# Mutational analysis of an antibody Fv against a plasmid stabilization protein

The target, a plasmid stabilization protein from unclassified Opitutaceae: MVAELDFKVGLTEEAIADLAGIVKFIARTSPDMASHVGARLLAVADSLAHLPHRGSPVKARKDMRKVFCWSYALYYRIRTAERLVEVLRIWDTRRNPDELILPRK

The starting Fv, numbered sequentially along each chain: VH: EVHLLESGGNLVQPGGSLRLSCAASGFTLRFYSMSWVRQAPGKGLEWVSGVKLFSGKTDYADAVKGRFTITRDNSKNTLYLQMNSLRAEDTAIYYCAKGPLVTLEFVFDSWGQGTLVTVSS VL: DIQMTQSPSSLSASVGDRVTITCQASQDISNDLAWYQQKPGKAPELRIYDATSLQTGVPSRFSGSGSGTDFTFTISSLQPEDIATYYCQQYFSSPYTFGPGTKVDIK

Predicted starting complex, target first:
């Protein structure tokens, strides 16, 4: 009954820049750890192809969900008509949450 | 652990077509920007085409625009290069090349062994 | 398109010598420059990225410097296994052009 109708997962340019920033920051002290963290974050993003509604709600944004990998939150929205999960931000939750700007709509 | 295996290189006449394949293992192809880079016999390296991680946005060198098409099949973890209207100057070893994780999209940290394309009458 | 040039086109040096190769870009490319080593009959291998950063697993005798338009690749003490052709490559903008290469031999 539930077809394995996997979604395609995409990262926005801002999410890619977020990830690049995380990887670059860690690489200053541990290039091996930076690669590990980056690969894990991408694997978590890709896992959203399956059961993307499992993510936690985002305050005041019913159109969005988030999942966690260690201290990082991946913010995404589900575009059901396009069969697309769009990762919008990858955020270090230890940073000031007021600096997080989520895209409109 | 990362492995790129090109195939499909052959002898072909001018005006002909050929499709190259690059089978990727040890990594998920869509997480990385991927490219084709060629090297004519005795010559230097030339970037031919690339596809961005996730988005699949493609780009091409001027010499091949309109004739070559890069695609990827994420279900088979395989990159393709469709080459149409082949010319003698397209004769080269064609390498599949992978960017590093996320950051340096078209820096090539892993390469296949290459596949030879010869365009000759 | 950004043109890349390299100097010299070839060189011969003794084991233990310091080898220096230069690369110039036709426009400012910031630090978006990589260096590759290609041994005869083999695919290229990345040695330096971001102009100065050593790729993982690359011996410390390799180094890179420069920014903007002028870049230098150095082998501090040439070893027999360093016989290769070396290419610079810009990744500032498409098309991602390579330099013409510098062939390094041992006398």

All structures and outcomes here are computed predictions, not experimental measurements.

## 1. Heavy-chain Phe54→Gln

Applied to the starting design, Phe54→Gln is predicted to be detrimental to binding. Phe54, in CDR-H2, packs against target Gly10, Leu11 and Leu42. The variant has no reliable pose, so lost hydrophobic packing is only a possible explanation.

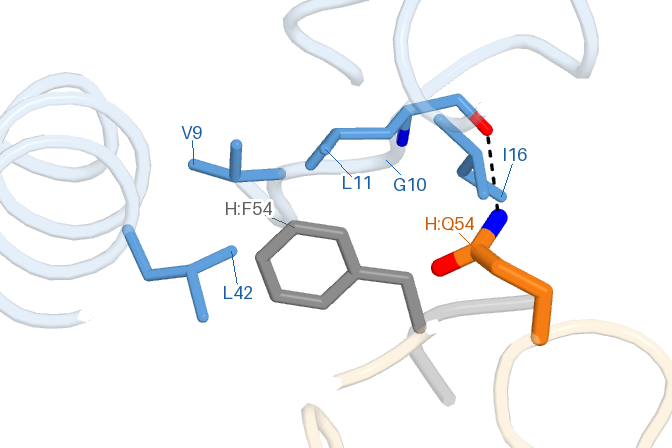
Heavy-chain Phe54→Gln near target Gly10, Leu11 and Leu42, with the old side chain gray, the new orange and target residues blue. Here and below, any dashes link polar atoms that lie close in one sampled model; only those that persist from model to model count as bonds in the text.

## 2. Heavy-chain Phe54→Gln and Val102→Ala

Together, Phe54→Gln and Val102→Ala bring a predicted decline from the running best. Val102, in CDR-H3, lies against target Leu19 and Ala20. The complex is again unresolved, and since Gln54 already fares worse alone, the alanine's effect is unclear.

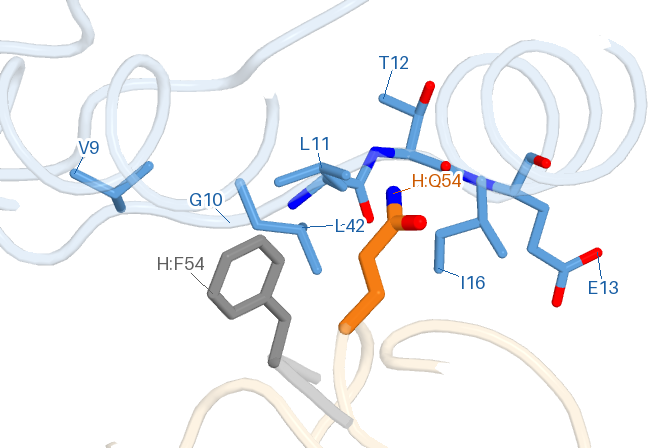
Heavy-chain Phe54→Gln, laid onto the earlier pose, near target Gly10, Leu11 and Leu42.

## 3. Heavy-chain Phe54→Ile and Thr103→Leu

With Phe54→Ile and Thr103→Leu, predicted affinity falls. Thr103 contacts target Ala20 and Val23. Both replacements are hydrophobic, so shape may matter, but the variant cannot be placed with confidence.

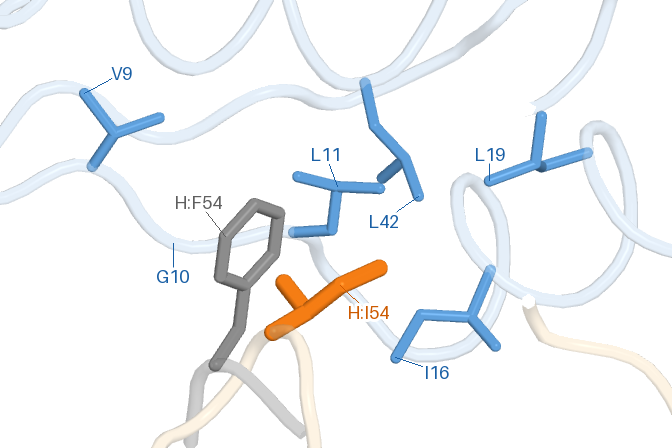
Heavy-chain Phe54→Ile near target Gly10, Leu11 and Leu42.

## 4. Heavy-chain Phe31→Met and light-chain Thr56→Ser

For Phe31→Met with Thr56→Ser, computed affinity is down. Phe31, in CDR-H1, rests on target Leu42, Ala43 and Asp46, while Thr56, in CDR-L2, grazes target Asp32. Flexible methionine may cover the helix less well than a ring, though no dependable pose confirms this.

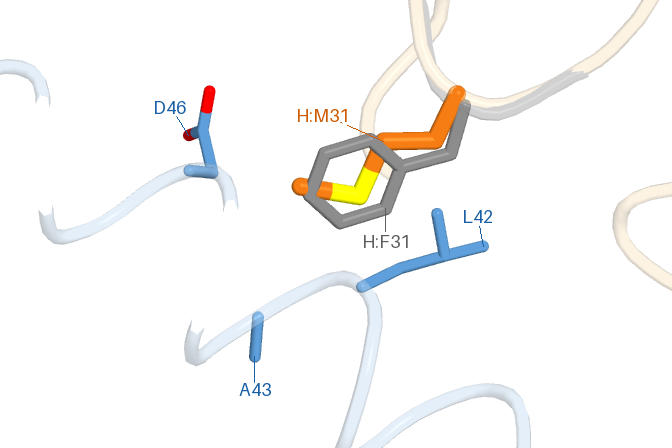
Heavy-chain Phe31→Met, laid onto the earlier pose, near target Leu42, Ala43 and Asp46.

## 5. Heavy-chain Phe31→Trp and light-chain Thr56→Ser

Phe31→Trp with Thr56→Ser is predicted to benefit binding. Tryptophan keeps phenylalanine's contacts, reaches target Ala39 and hydrogen-bonds to target Asp46, as its indole NH allows. Ser56 makes no stable contact and was also present in trial 4, which points to tryptophan as the likelier cause. Both mutations enter the running best.

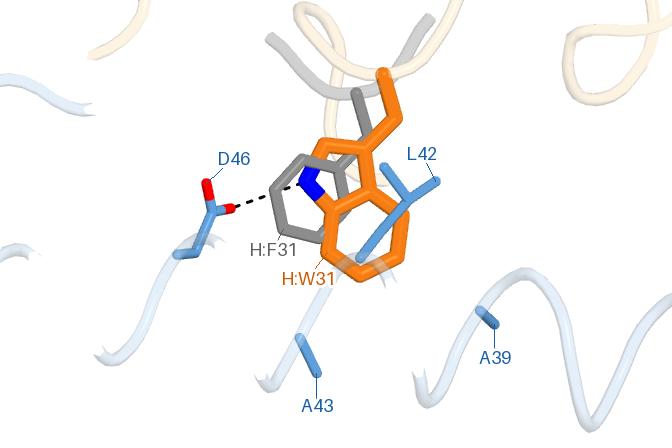
Heavy-chain Phe31→Trp near target Ala39, Leu42, Ala43 and Asp46.

## 6. Heavy-chain Arg30→His and Leu53→Tyr

Arg30→His with Leu53→Tyr gives a modelled decline from the running best. Arg30 forms a salt bridge with target Asp46 and a hydrogen bond to the target Val9 backbone, and Leu53 contacts target Ile16. Shorter, largely neutral histidine is unlikely to serve both of arginine's partners, but the pose is uncertain and tyrosine may also contribute.

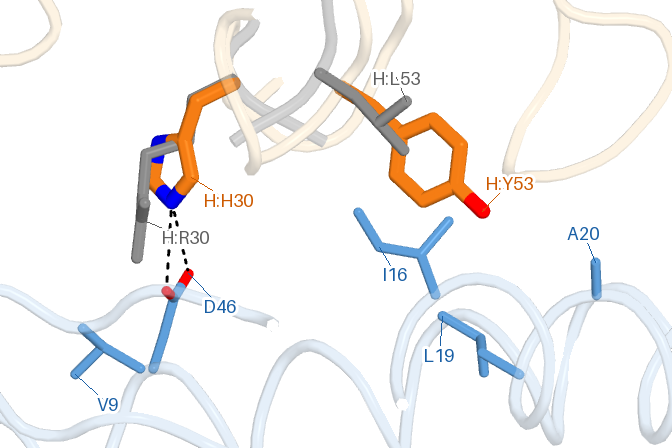
Heavy-chain Arg30→His and Leu53→Tyr near target Val9, Ile16 and Asp46.

## 7. Heavy-chain Arg30→Gly and Phe54→Met

When Arg30→Gly and Phe54→Met are introduced, predicted affinity falls sharply. Glycine cannot form the salt bridge, and methionine replaces the ring against target Leu11 and Leu42. No credible pose emerges, and the two effects cannot be separated.

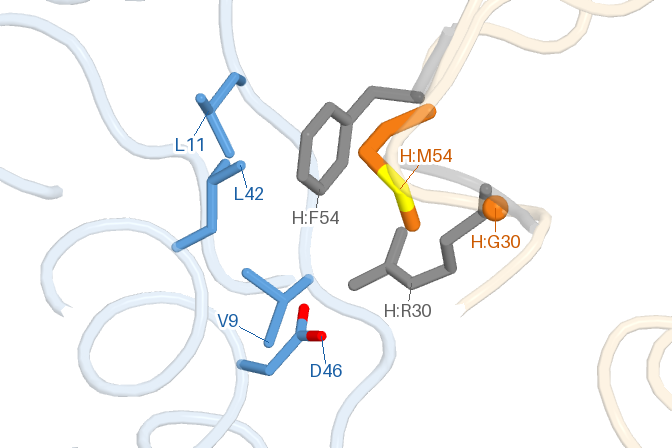
Heavy-chain Arg30→Gly and Phe54→Met, laid onto the earlier pose, near target Val9, Leu11, Leu42 and Asp46.

## 8. Heavy-chain Phe54→Gln and Leu101→Ile

For Phe54→Gln with Leu101→Ile, computed affinity is up, and both are retained. Gln54 gives up target Leu42 but contacts Gly10 and Leu11 and hydrogen-bonds to the Leu11 backbone, a good use of an amide beside a strand. Ile101, in CDR-H3, keeps target Gly38 and Leu42 and trades Ser35 for Val23.

Heavy-chain Trp31 exchanges target Ala39 and Ala43 for Leu11, and light-chain Ser56 gains a hydrogen bond to target Asp32. The contrast with trial 1 suggests that Gln54 depends on its context, perhaps on Trp31 or Ile101.

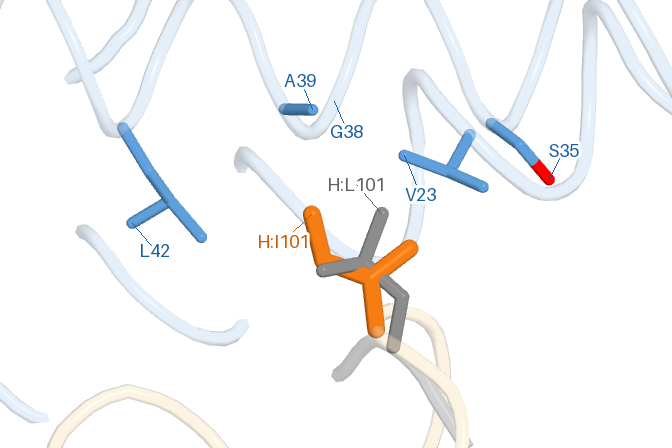
Heavy-chain Leu101→Ile near target Val23, Ser35, Gly38 and Leu42.

## 9. Heavy-chain Ile101→Phe

Ile101→Phe is predicted to be detrimental to binding. Phenylalanine retains target Val23 but loses Gly38 and Leu42, and heavy-chain Val102 loses its own contact with Val23. The ring probably fits between the target helices less well than a branched aliphatic side chain.

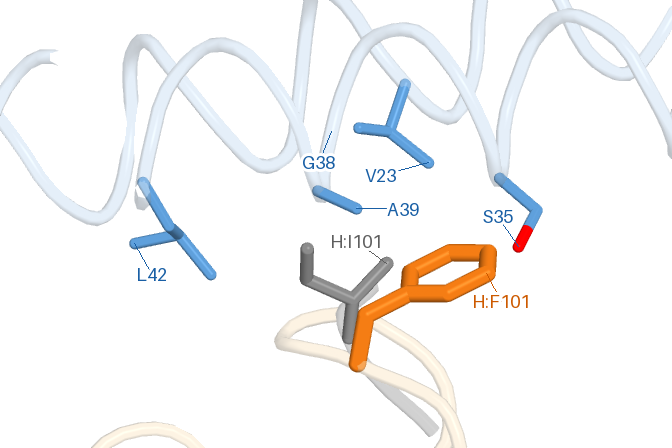
Heavy-chain Ile101→Phe near target Val23, Gly38 and Leu42.

## 10. Heavy-chain Glu105→Ser

Glu105→Ser yields a predicted improvement over the running best and is kept. Neither side chain at this CDR-H3 position engages the target consistently, so the contacts do not explain the gain.

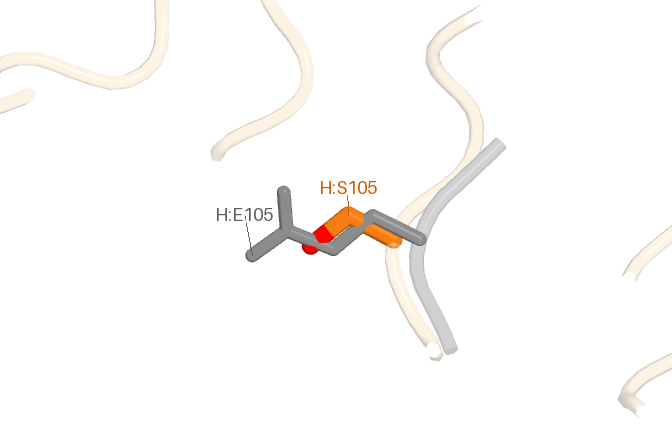
Heavy-chain Glu105→Ser, with no target residue close enough to draw.

## 11. Heavy-chain Leu53→Met and Pro100→Gly

With Leu53→Met and Pro100→Gly, predicted affinity rises, and both are carried forward. The longer methionine packs against target Ile16, which leucine only brushed in the preceding design. Position 100 makes no lasting contact, although glycine may let CDR-H3 adjust.

Heavy-chain Thr28 gains a hydrogen bond to target Asp46, heavy-chain Trp31 reaches target Val9, and light-chain Asp50 forms a salt bridge with target Lys24. Heavy-chain Val102 leaves target Leu19 and Ala20. Neither mutation can be credited alone.

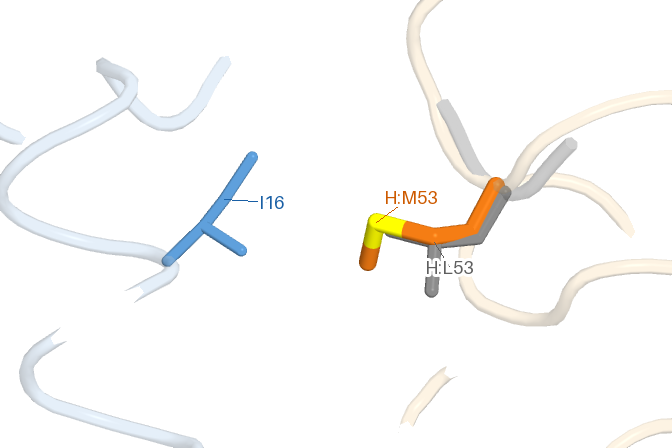
Heavy-chain Leu53→Met near target Ile16.

## 12. Heavy-chain Thr103→Gly and light-chain Leu54→Glu

For Thr103→Gly with Leu54→Glu, computed affinity is up, and the pair joins the running best. Thr103 only grazed target Lys24, whereas Gly103 lightly touches Ala20, Val23 and Lys24. Light-chain Glu54 loses leucine's marginal contact with target Pro31.

The pose shifts: heavy-chain Val102 regains target Leu19 and leaves Val23, and the new Thr28 and Trp31 contacts from trial 11 disappear. Removing a side chain may let CDR-H3 settle against the helix, but the mutations are not tested separately.

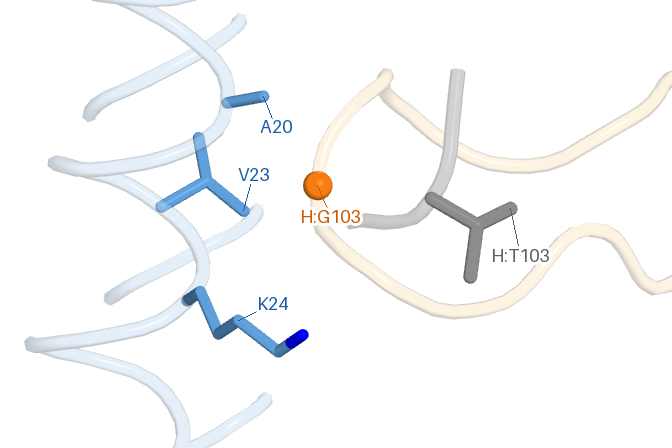
Heavy-chain Thr103→Gly near target Ala20, Val23 and Lys24.

## 13. Heavy-chain Val102→Ala

Val102→Ala is predicted to weaken binding. Alanine still contacts target Leu19 and Ala20, while heavy-chain Met53 and Ile101 gain packing on target Ile16 and Leu19, respectively. These contacts do not account for the decline, though alanine presumably buries less hydrophobic surface.

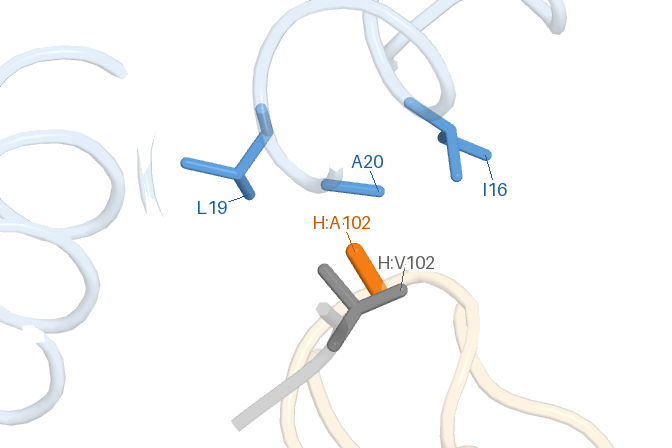
Heavy-chain Val102→Ala near target Ile16, Leu19 and Ala20.

## 14. Heavy-chain Leu104→Asp and light-chain Tyr49→Phe

Leu104→Asp with Tyr49→Phe produces a large predicted decline from the running best. Aspartate abandons leucine's packing on target Val23, and framework residue 49 loses a faint contact with target Pro31. Heavy-chain Val102 moves from target Leu19 to Lys24. Placing a charge at a hydrophobic contact is a plausible cause, although it is not isolated.

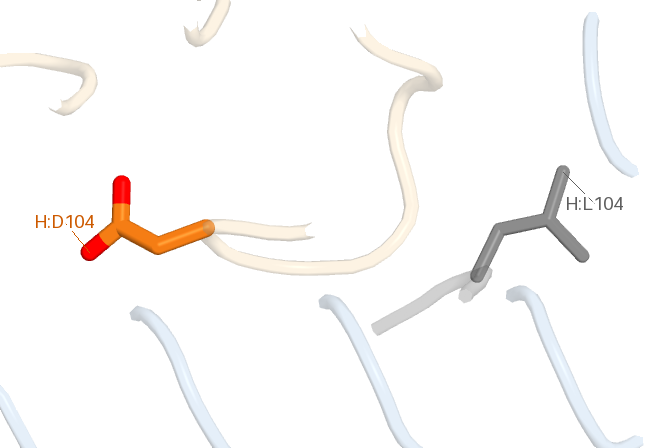
Heavy-chain Leu104→Asp, with the old binder laid onto the new pose and no target residue close enough to draw.

## 15. Heavy-chain Trp31→Phe and Gln54→Phe

When Trp31→Phe and Gln54→Phe restore the starting residues, predicted affinity falls steeply. Phenylalanine side chains can supply neither the hydrogen bond from Trp31 to target Asp46 nor that from Gln54 to the target Leu11 backbone. The variant lacks a reliable pose, but the result suggests that at least one of these residues is important.

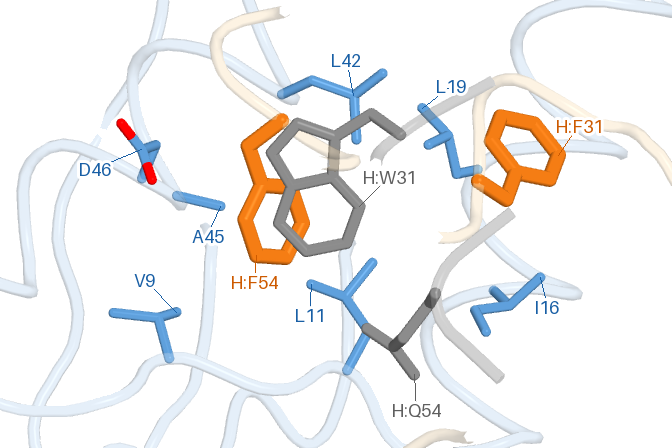
Heavy-chain Trp31→Phe and Gln54→Phe near target Leu11, Leu42 and Asp46.

## 16. Heavy-chain Gly103→Ile and light-chain Ser56→Asn

For Gly103→Ile with Ser56→Asn, computed affinity is down. Isoleucine packs on target Ala20, Val23 and Lys24, heavy-chain Val102 regains target Val23, and heavy-chain Thr28 again hydrogen-bonds to target Asp46. Asn56, however, touches target Asp32 without serine's hydrogen bond. That loss, or crowding at position 103, may outweigh the added contacts.

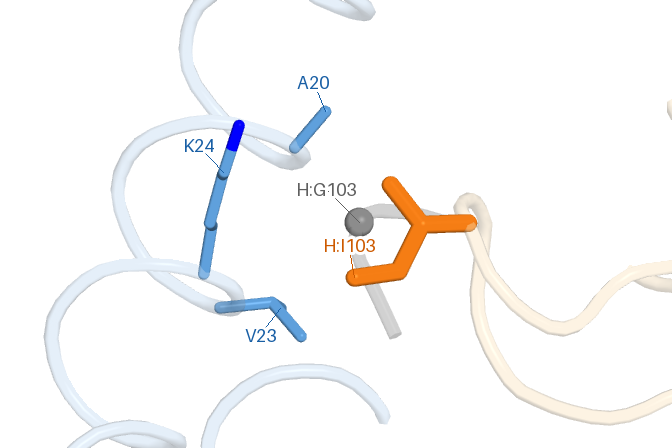
Heavy-chain Gly103→Ile near target Ala20, Val23 and Lys24.

## What the predictions favor

The best design comes from trial 12 and is predicted to bind far better than the start, with a confidently modelled interface. It carries heavy-chain Trp31, Met53, Gln54, Gly100, Ile101, Gly103 and Ser105, with light-chain Glu54 and Ser56.

Its sequence: VH: EVHLLESGGNLVQPGGSLRLSCAASGFTLRWYSMSWVRQAPGKGLEWVSGVKMQSGKTDYADAVKGRFTITRDNSKNTLYLQMNSLRAEDTAIYYCAKGGIVGLSFVFDSWGQGTLVTVSS VL: DIQMTQSPSSLSASVGDRVTITCQASQDISNDLAWYQQKPGKAPELRIYDATSEQSGVPSRFSGSGSGTDFTFTISSLQPEDIATYYCQQYFSSPYTFGPGTKVDIK

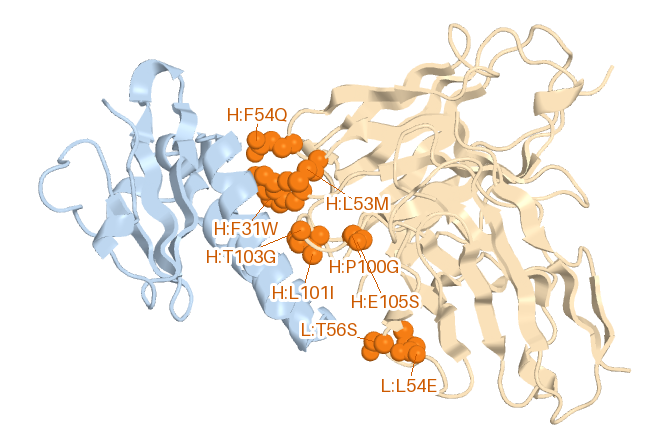
The final complex, with the target pale blue, the binder pale orange and side chains that differ from the start as orange spheres.

The predictions favor a hydrophobic CDR-H3 flanked by hydrogen bonds. Branched aliphatic side chains suit the target helices: heavy-chain Ile101 against Val23, Ser35 and Gly38, Val102 against Leu19 and Ala20, and Leu104 against Val23.

On one flank, heavy-chain Arg30 links target Asp46 to the Val9 backbone, and Trp31 covers target Leu11 and Leu42 while also hydrogen-bonding to Asp46. Heavy-chain Gln54 engages the target Leu11 backbone, but is favored only in designs that also carry Trp31 and Ile101. On the other flank, light-chain Ser56 offers a small hydroxyl partner for target Asp32.

In the heavy chain, the predictions argue against an aromatic ring at position 101 and against shrinking Val102. On the weaker evidence of paired mutations, they also disfavor replacing Arg30 or Trp31, adding bulk at 103 and placing an acidic residue at 104.